Redesigning a helical minibinder against phosphoribosyl-ATP pyrophosphatase

The target is phosphoribosyl-ATP pyrophosphatase from Pseudomonadota, an enzyme of histidine biosynthesis. The site was mostly helical and posed a mixed chemical problem. Target L48, I51, I52, F55 and I56 offered a greasy surface that wants to be buried. Around it stood acids (E45, E46, E49, D68, E72, D75), a few lysines (K18, K42, K59, K60) and an aromatic corner (Y27, Y78, H79). A binder had to cover the grease without stranding the charges.

Target sequence: MSKNQLTLEELFALIQDKIARKEKNSYSYELAKEGVEKISRKIGEEALEVIIATFINDKKSSKKTRSDLIGEVCDLFYHSLVLLASQKIELSEIFLEFEKRNKKKK

The starting binder was an 82-residue helical minibinder. Its F35, F43, F44, L47, V60 and F64 faced the greasy surface, K69 and K72 faced the acids, and F75, F76 and E79 lay toward the aromatic corner.

Starting binder sequence: QTLYERVEKFLNTKEIKKEFSEEARQFVLDLVESFENGDFDKFFSLLSKAENSEELAEAVALAFGNASKEKKREFFGEELNQ

The two are predicted to dock like this:
Amino acid sequence: MSKNQLTLEELFALIQDKIARKEKNSYSYELAKEGVEKISRKIGEEALEVIIATFINDKKSSKKTRSDLIGEVCDLFYHSLVLLASQKIELSEIFLEFEKRNKKKK
Amino acid sequence: QTLYERVEKFLNTKEIKKEFSEEARQFVLDLVESFENGDFDKFFSLLSKAENSEELAEAVALAFGNASKEKKREFFGEELNQ
């Protein structure tokens, strides 16, 4: 519970702002401008990298393999957020779907 | 440029060709290709083989770690420094 931790909600808001303002030299803006095919390709690449980093860390866990795995998961989350922002989907819509599915399990 | 083409370029650099056998480098390309084709049975079979070979495991880790991390570090640095 650190108030200094960047949350996914805060990161998403930052991404949305950079895209809306067409911020010069922003990776988020440039990626969104390039379009859905490029964003989707990045999602696939990050998924592969998460898989590989997971296997490496599971085989022999260390500070480095743990950090690498965390980094790849961060990259996957980041690109998923760019995808949502590019499609004008709010992060709250995602959390509502999670809640809906959780209620159905009950 | 596809992920396969980027990995292939990296694996064909002079330093990488000196460090890893042709077989190890081809193994990495087969791994990428199986993933891109959606042949996940083959993909995980190949990953399992890398668990039993230090050279293959190192080749996989290097191909995906170095090229990917340098690119990712650059864009996150810009996003987080704002």

Structures and outcomes alike were computed, not measured, and real binding may differ. Each variant was built on the running best, and its mutations were kept only if it was predicted to be better. Pause after each set of mutations and guess the result.

1. The first variant was K69I/F75I, both on helix 5 of the binder. K69 formed a salt bridge with target D68 and sat near the like-charged K64, while F75 packed against Y27, Y78 and H79. The model said K69I/F75I left the interface with the target about as strong as before, so the running best did not change. I69 rested on D68 and E72, and I75 kept only Y27. Perhaps relief from K64 offset the lost salt bridge, but the contacts don't settle it.

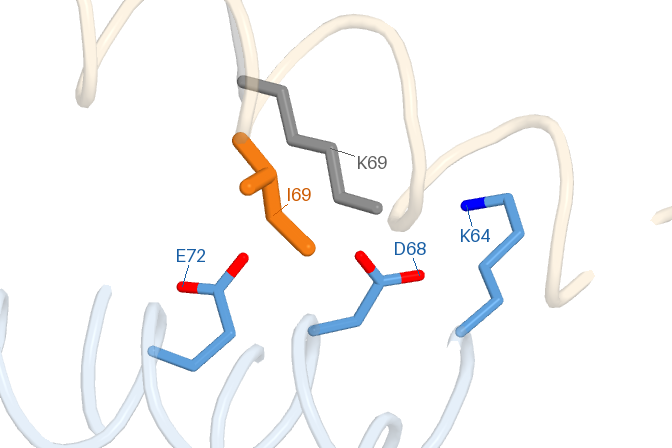
Close-up of K69I, with the old side chain in gray, the new one in orange and target residues K64, D68 and E72 in blue. The close-ups each come from a single predicted structure, whose polar contacts are dashed; the discussion ignores those that don't recur across predictions.

2. Next came E51Q/F75I. E51, at the end of helix 4, made a hydrogen bond to target K59 through its own backbone; F75 packed on Y27, Y78 and H79 as before. The predicted call for E51Q/F75I was enhanced binding, and both mutations were carried forward. Q51 kept the backbone bond and also lay against F55, while I75 held all three of the old aromatic contacts. An uncharged side chain probably sits more easily beside F55 than a charged one, though the pair was not separated.

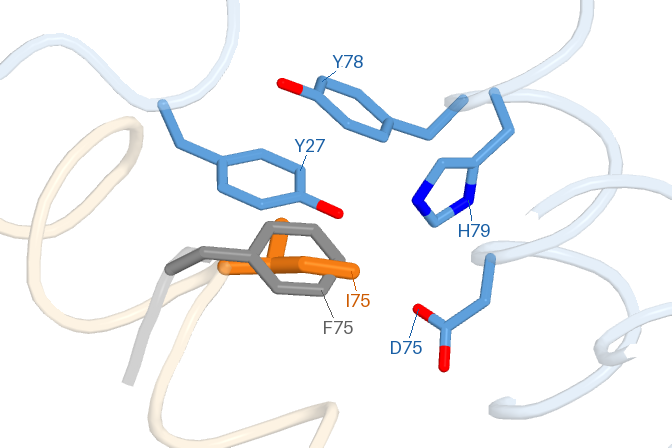
Close-up of F75I with target residues Y27, D75, Y78 and H79.

3. F35H/E79M changed helix 3 and the end of helix 5. F35 packed on target A47, L48 and I51. E79 paired with K18 and hydrogen-bonded to S26, S28 and the backbone of Y27 and S28. Predicted affinity for the F35H/E79M variant went down, and the running best stayed. Neither new side chain could be placed with confidence. Methionine has no charge to offer K18, a likely part of the loss, but F35H may share the blame.

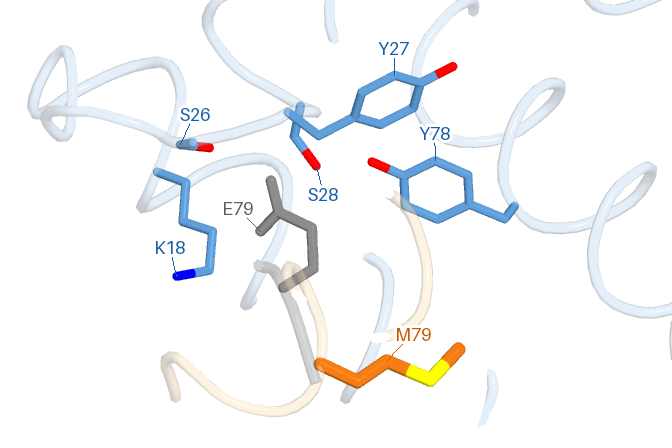
Close-up of E79M, the variant laid onto the earlier design's pose, with target residues K18, S26, Y27, S28 and Y78.

4. A50M/A57Y/L80F enlarged three side chains. A50 and A57 had no steady contact with the target, and L80, in the tail loop, only grazed L11. The model said A50M/A57Y/L80F strengthened the interface with the target, and all three became part of the running best. Y57 packed on I56, K59 and K60 and its side chain hydrogen-bonded to the backbone of I56; F80 packed on L11 and L14; M50 merely brushed F55 and K59. The likely gain was extra buried surface, chiefly from the two aromatics.

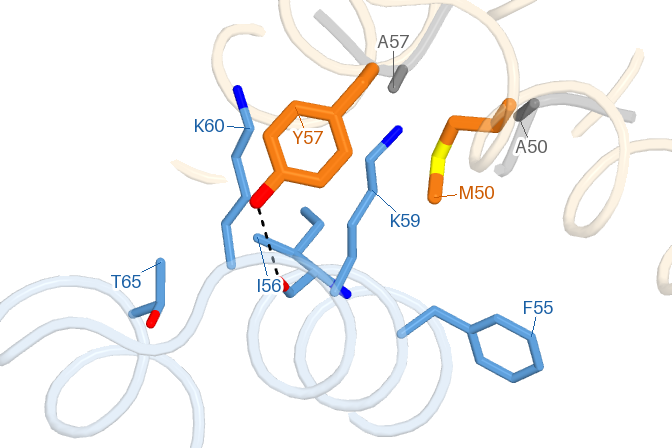
Close-up of A57Y and A50M with target residues F55, I56, K59, K60 and T65.

5. V60F/K71R/E74W altered three helix 5 positions. V60 lightly touched target I52 and I56, E74 lightly touched Y27, and K71 formed salt bridges with E46, E49, E72 and D75. The predicted call for V60F/K71R/E74W was sharply reduced binding, so the running best stayed. None of the new side chains had a reliable position. K71R preserved the positive charge, so the added bulk of F60 and W74 is a reasonable suspect, but not an isolated one.

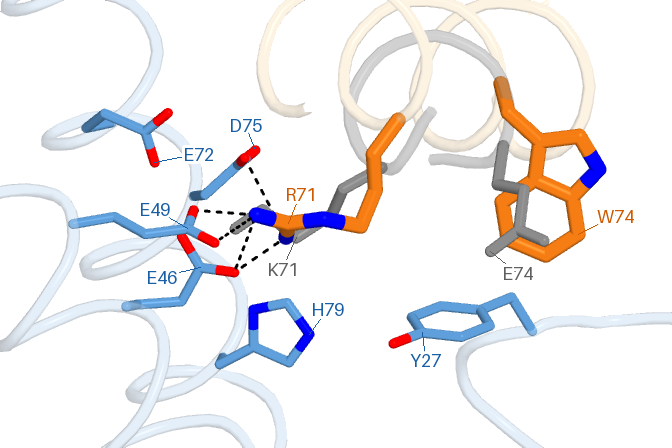
Close-up of K71R and E74W with target residues Y27, E46, E49, E72, D75 and H79.

6. E54A/E79D followed. E54 had no steady contact with the target; E79 still held K18, S26, Y27 and S28 through a salt bridge, hydrogen bonds and packing. Predicted affinity for the E54A/E79D variant went down, and neither mutation was kept. A54 touched nothing, while D79 only skimmed K18 and S26. Aspartate carries the same charge on a shorter side chain, so reach was probably what E79D lost.

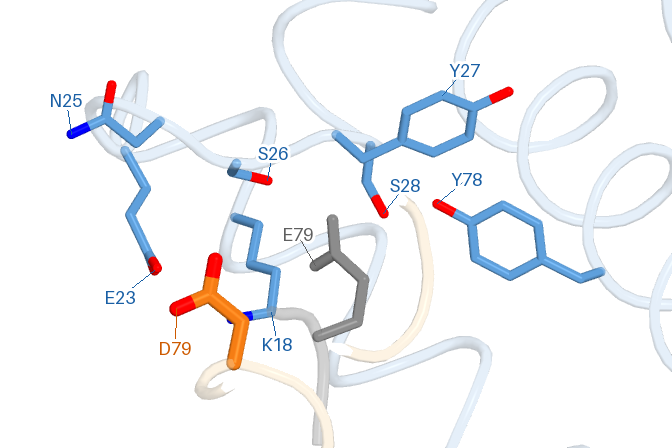
Close-up of E79D with target residues K18, E23, N25, S26, Y27, S28 and Y78.

7. L3I/S68R came next. L3, on helix 1, packed on target E45, and S68 hydrogen-bonded to E72. The model said L3I/S68R strengthened the interface with the target, and both mutations were carried forward. I3 reached L48 and E49 as well as E45. R68 formed salt bridges with D68 and E72, despite lying near K64. A positive charge suits this acidic patch, a plausible source of the gain, though I3 may have contributed.

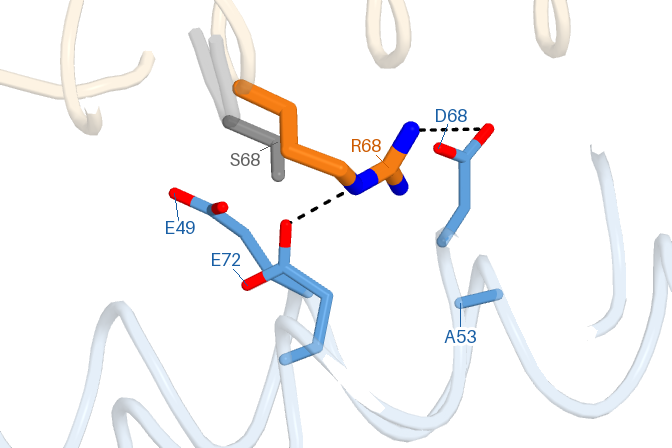
Close-up of S68R with target residues E49, A53, D68 and E72.

8. F43M/I75L tested two hydrophobic positions. F43 packed on target L48, I51 and I52, and I75 on Y27 and Y78. The predicted call for F43M/I75L was reduced binding, and the running best stayed. L75 kept both aromatic neighbors, but M43 only grazed L48 and I51 and no longer met I52. The contacts therefore point toward the loss of the broad, flat phenyl ring at 43, without proving it.

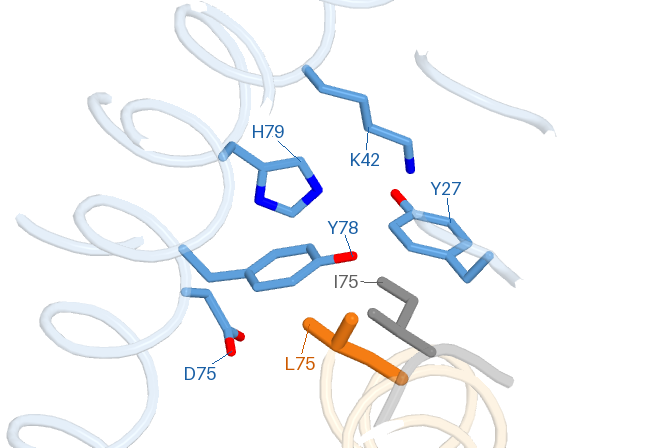
Close-up of I75L with target residues Y27, K42, D75, Y78 and H79.

9. I3M/R68I revisited two recently changed positions. I3 packed on target E45, L48 and E49; R68 paired with D68 and E72. Predicted affinity for the I3M/R68I variant went down, and the running best stayed. M3 kept E45 and E49 but lost L48, and I68 barely met E49. Removing a positive charge from among acids is the likelier cost, since a greasy side chain cannot replace a salt bridge.

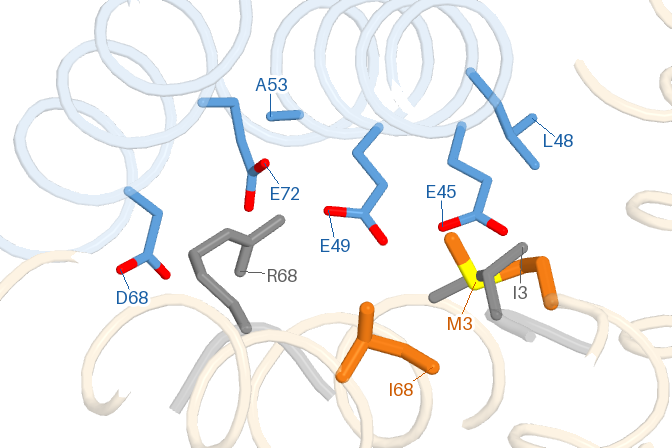
Close-up of I3M and R68I with target residues E45, L48, E49, A53, D68 and E72.

10. T2E/F43L/F76Y spread its changes widely. T2 just touched target E45, F43 packed on L48, I51 and I52, and F76 packed on D75 and Y78. The model said T2E/F43L/F76Y weakened the interface with the target, so nothing was kept. E2 stayed near E45, L43 lightly touched L48 alone, and Y76 swapped its packing for a hydrogen bond to D75. Lost hydrophobic cover at 43 probably mattered, but three mutations share the result.

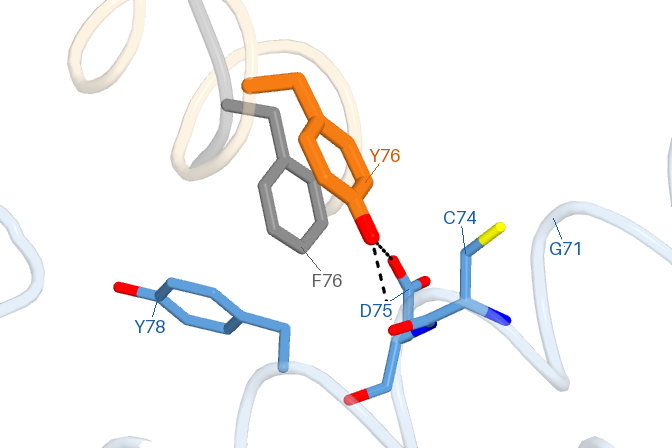
Close-up of F76Y with target residues G71, C74, D75 and Y78.

11. F64Y/K71Y changed two helix 5 residues. F64 packed on target L48, E49 and I52, while K71 formed salt bridges with E46, E49, E72 and D75. The predicted call for F64Y/K71Y was greatly reduced binding, and the running best stayed. Y64 kept only I52, and Y71 turned up against K42. A neutral ring cannot answer four acids, which probably explains part of the drop; the added hydroxyl at 64 may explain some too.

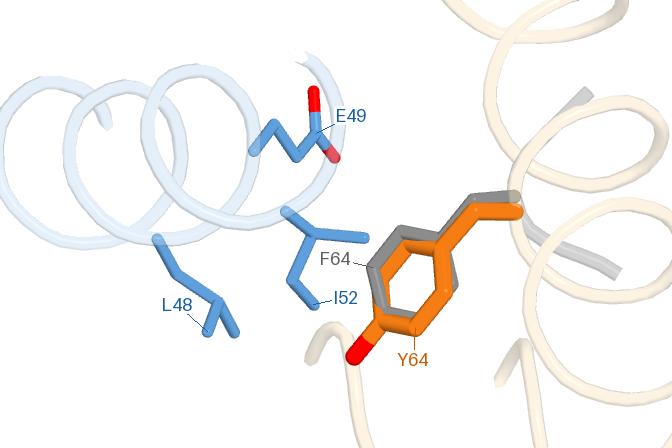
Close-up of F64Y with target residues L48, E49 and I52.

12. F43I/F76Y paired another small replacement at 43 with a second try of F76Y. F43 packed on target L48, I51 and I52, and F76 on D75 and Y78. Predicted affinity for the F43I/F76Y variant went down by a wide margin, and neither mutation was kept. I43 only brushed L48, while Y76 again hydrogen-bonded to D75. Isoleucine is probably too small to cover what phenylalanine covered, although F76Y could also have hurt.

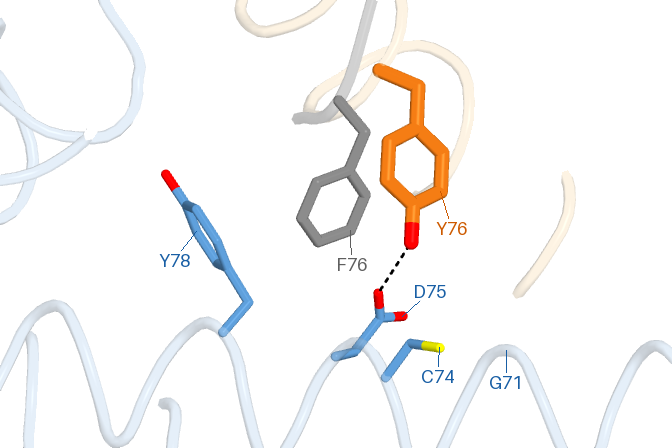
Close-up of F76Y with target residues G71, C74, D75 and Y78.

13. T2S/E8R changed the start of the binder. T2 lightly touched target E45, and E8 had no steady contact. The model said T2S/E8R strengthened the interface with the target, and both mutations joined the running best. S2 brushed K42 and E45, and R8 still touched nothing. Elsewhere, the unchanged Y4 now packed on E45 and L48, and R68 on G71. The mutated side chains don't explain the gain directly, so its cause stays open.

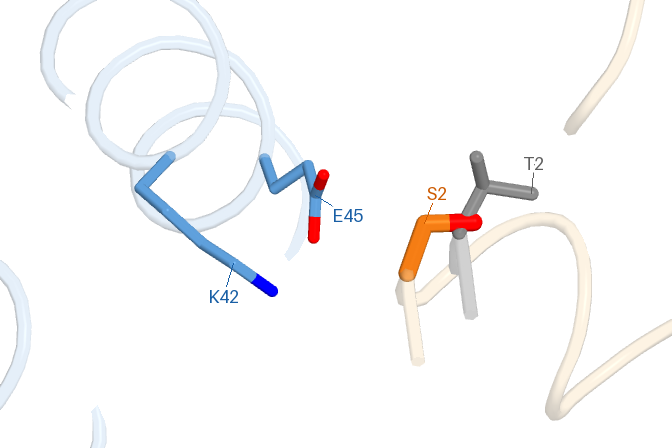
Close-up of T2S with target residues K42 and E45.

14. Q1E/F44W/R68Y came next. Q1 lightly touched target K42, F44 packed on I51 and F55, and R68 formed salt bridges with D68, E72 and D75 while packing on G71. The predicted call for Q1E/F44W/R68Y was much reduced binding, and the running best stayed. E1 touched nothing, W44 kept both old neighbors, and Y68 packed on G71 and E72 without any salt bridge. The lost positive charge at 68 is the likeliest cause, though not an isolated one.

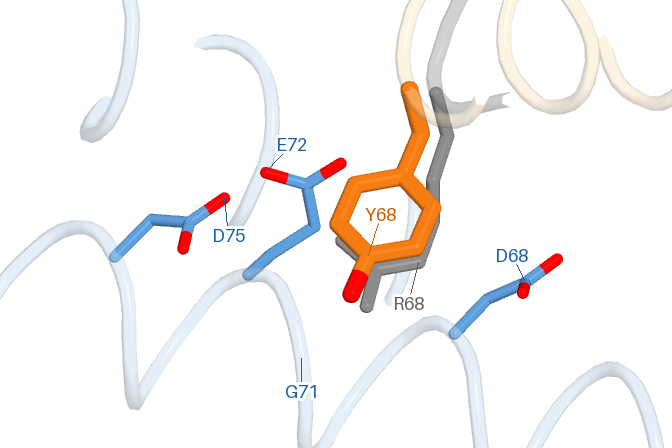
Close-up of R68Y with target residues D68, G71, E72 and D75.

15. I3Q/F64M altered two packed positions. I3 lay on target E45, L48 and E49, with a backbone hydrogen bond to E45; F64 packed on L48 and I52. Predicted affinity for the I3Q/F64M variant went down steeply, and nothing was kept. Q3 gained a hydrogen bond to E49 but lost L48, and M64 kept only I52. Both changes gave up contact with L48, so weaker hydrophobic cover there is a fair inference.

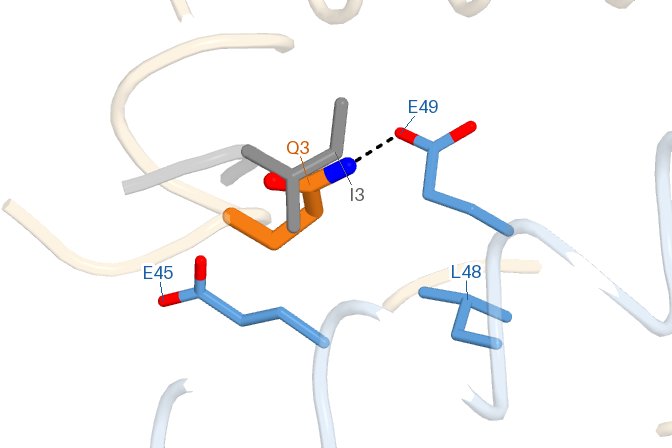
Close-up of I3Q with target residues E45, L48 and E49.

16. The last variant was F64M/G65S/K72R. F64 packed on target L48 and I52, while G65 and K72 had no steady contact. The model said F64M/G65S/K72R weakened the interface with the target severely, and the running best stayed. M64 met E49 and I52 but not L48, and S65 grazed K64. R72 gained salt bridges with E72 and D75, plus a side-chain hydrogen bond to the backbone of G71. Those new polar contacts evidently did not make up for the rest, and losing the ring at 64 may be why.

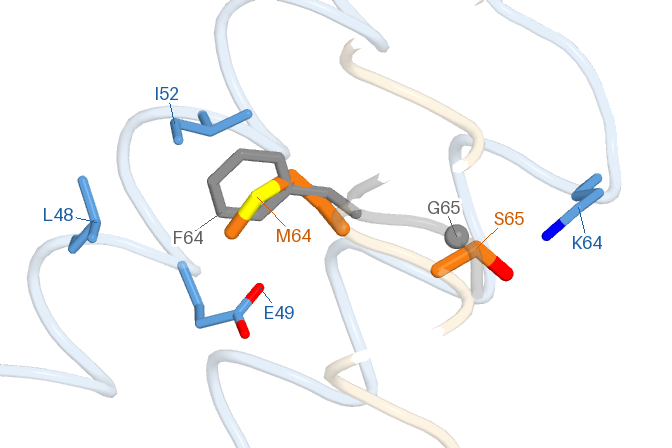
Close-up of F64M and G65S with target residues L48, E49, I52 and K64.

The overall best was therefore the T2S/E8R variant, which also carried L3I, A50M, E51Q, A57Y, S68R, F75I and L80F. It was predicted to be far better than the starting design.

Final binder sequence: QSIYERVRKFLNTKEIKKEFSEEARQFVLDLVESFENGDFDKFFSLLSKMQNSEELYEAVALAFGNARKEKKREIFGEEFNQ

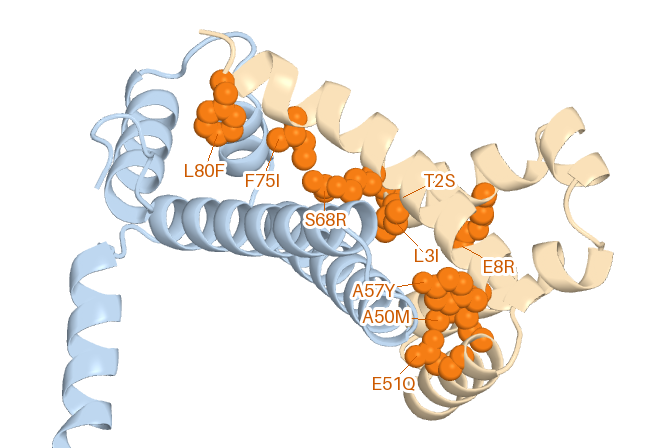
The whole final complex, target in pale blue and binder in pale orange, with the side chains that differ from the start as orange spheres.

What does this target want from a binder? Over its greasy surface, the predictions favor phenylalanine at 43 and 64. Methionine, leucine and isoleucine at 43, and tyrosine and methionine at 64, all came in variants predicted to be worse, though always with other mutations. F35 also looks worth keeping, on the thinner evidence of one paired test. At position 3, isoleucine, which meets target E45, L48 and E49, was favored over leucine, methionine and glutamine, again only in combination.

Facing the acids, the predictions favor arginine at 68 over serine, isoleucine or tyrosine, and lysine at 71. K71R kept the charge yet appeared in a much weaker variant, so that lysine is best left alone until arginine is tested by itself. At 79, glutamate seems to need both its charge and its length to hold K18 and the loop at S26 to S28. Isoleucine at 75 appears sufficient beside Y27, and tyrosine at 57 and phenylalanine at 80 are promising ways to extend the edges.

The things to avoid, as far as these predictions go, are trimming or adding polarity to the central phenylalanines, placing neutral side chains where R68 and K71 meet acids, and crowding positions 60 and 74 with large rings. New salt bridges are no guarantee of a gain if the hydrophobic core is disturbed. Since most mutations were tested together, single-mutation variants would be the best next lesson.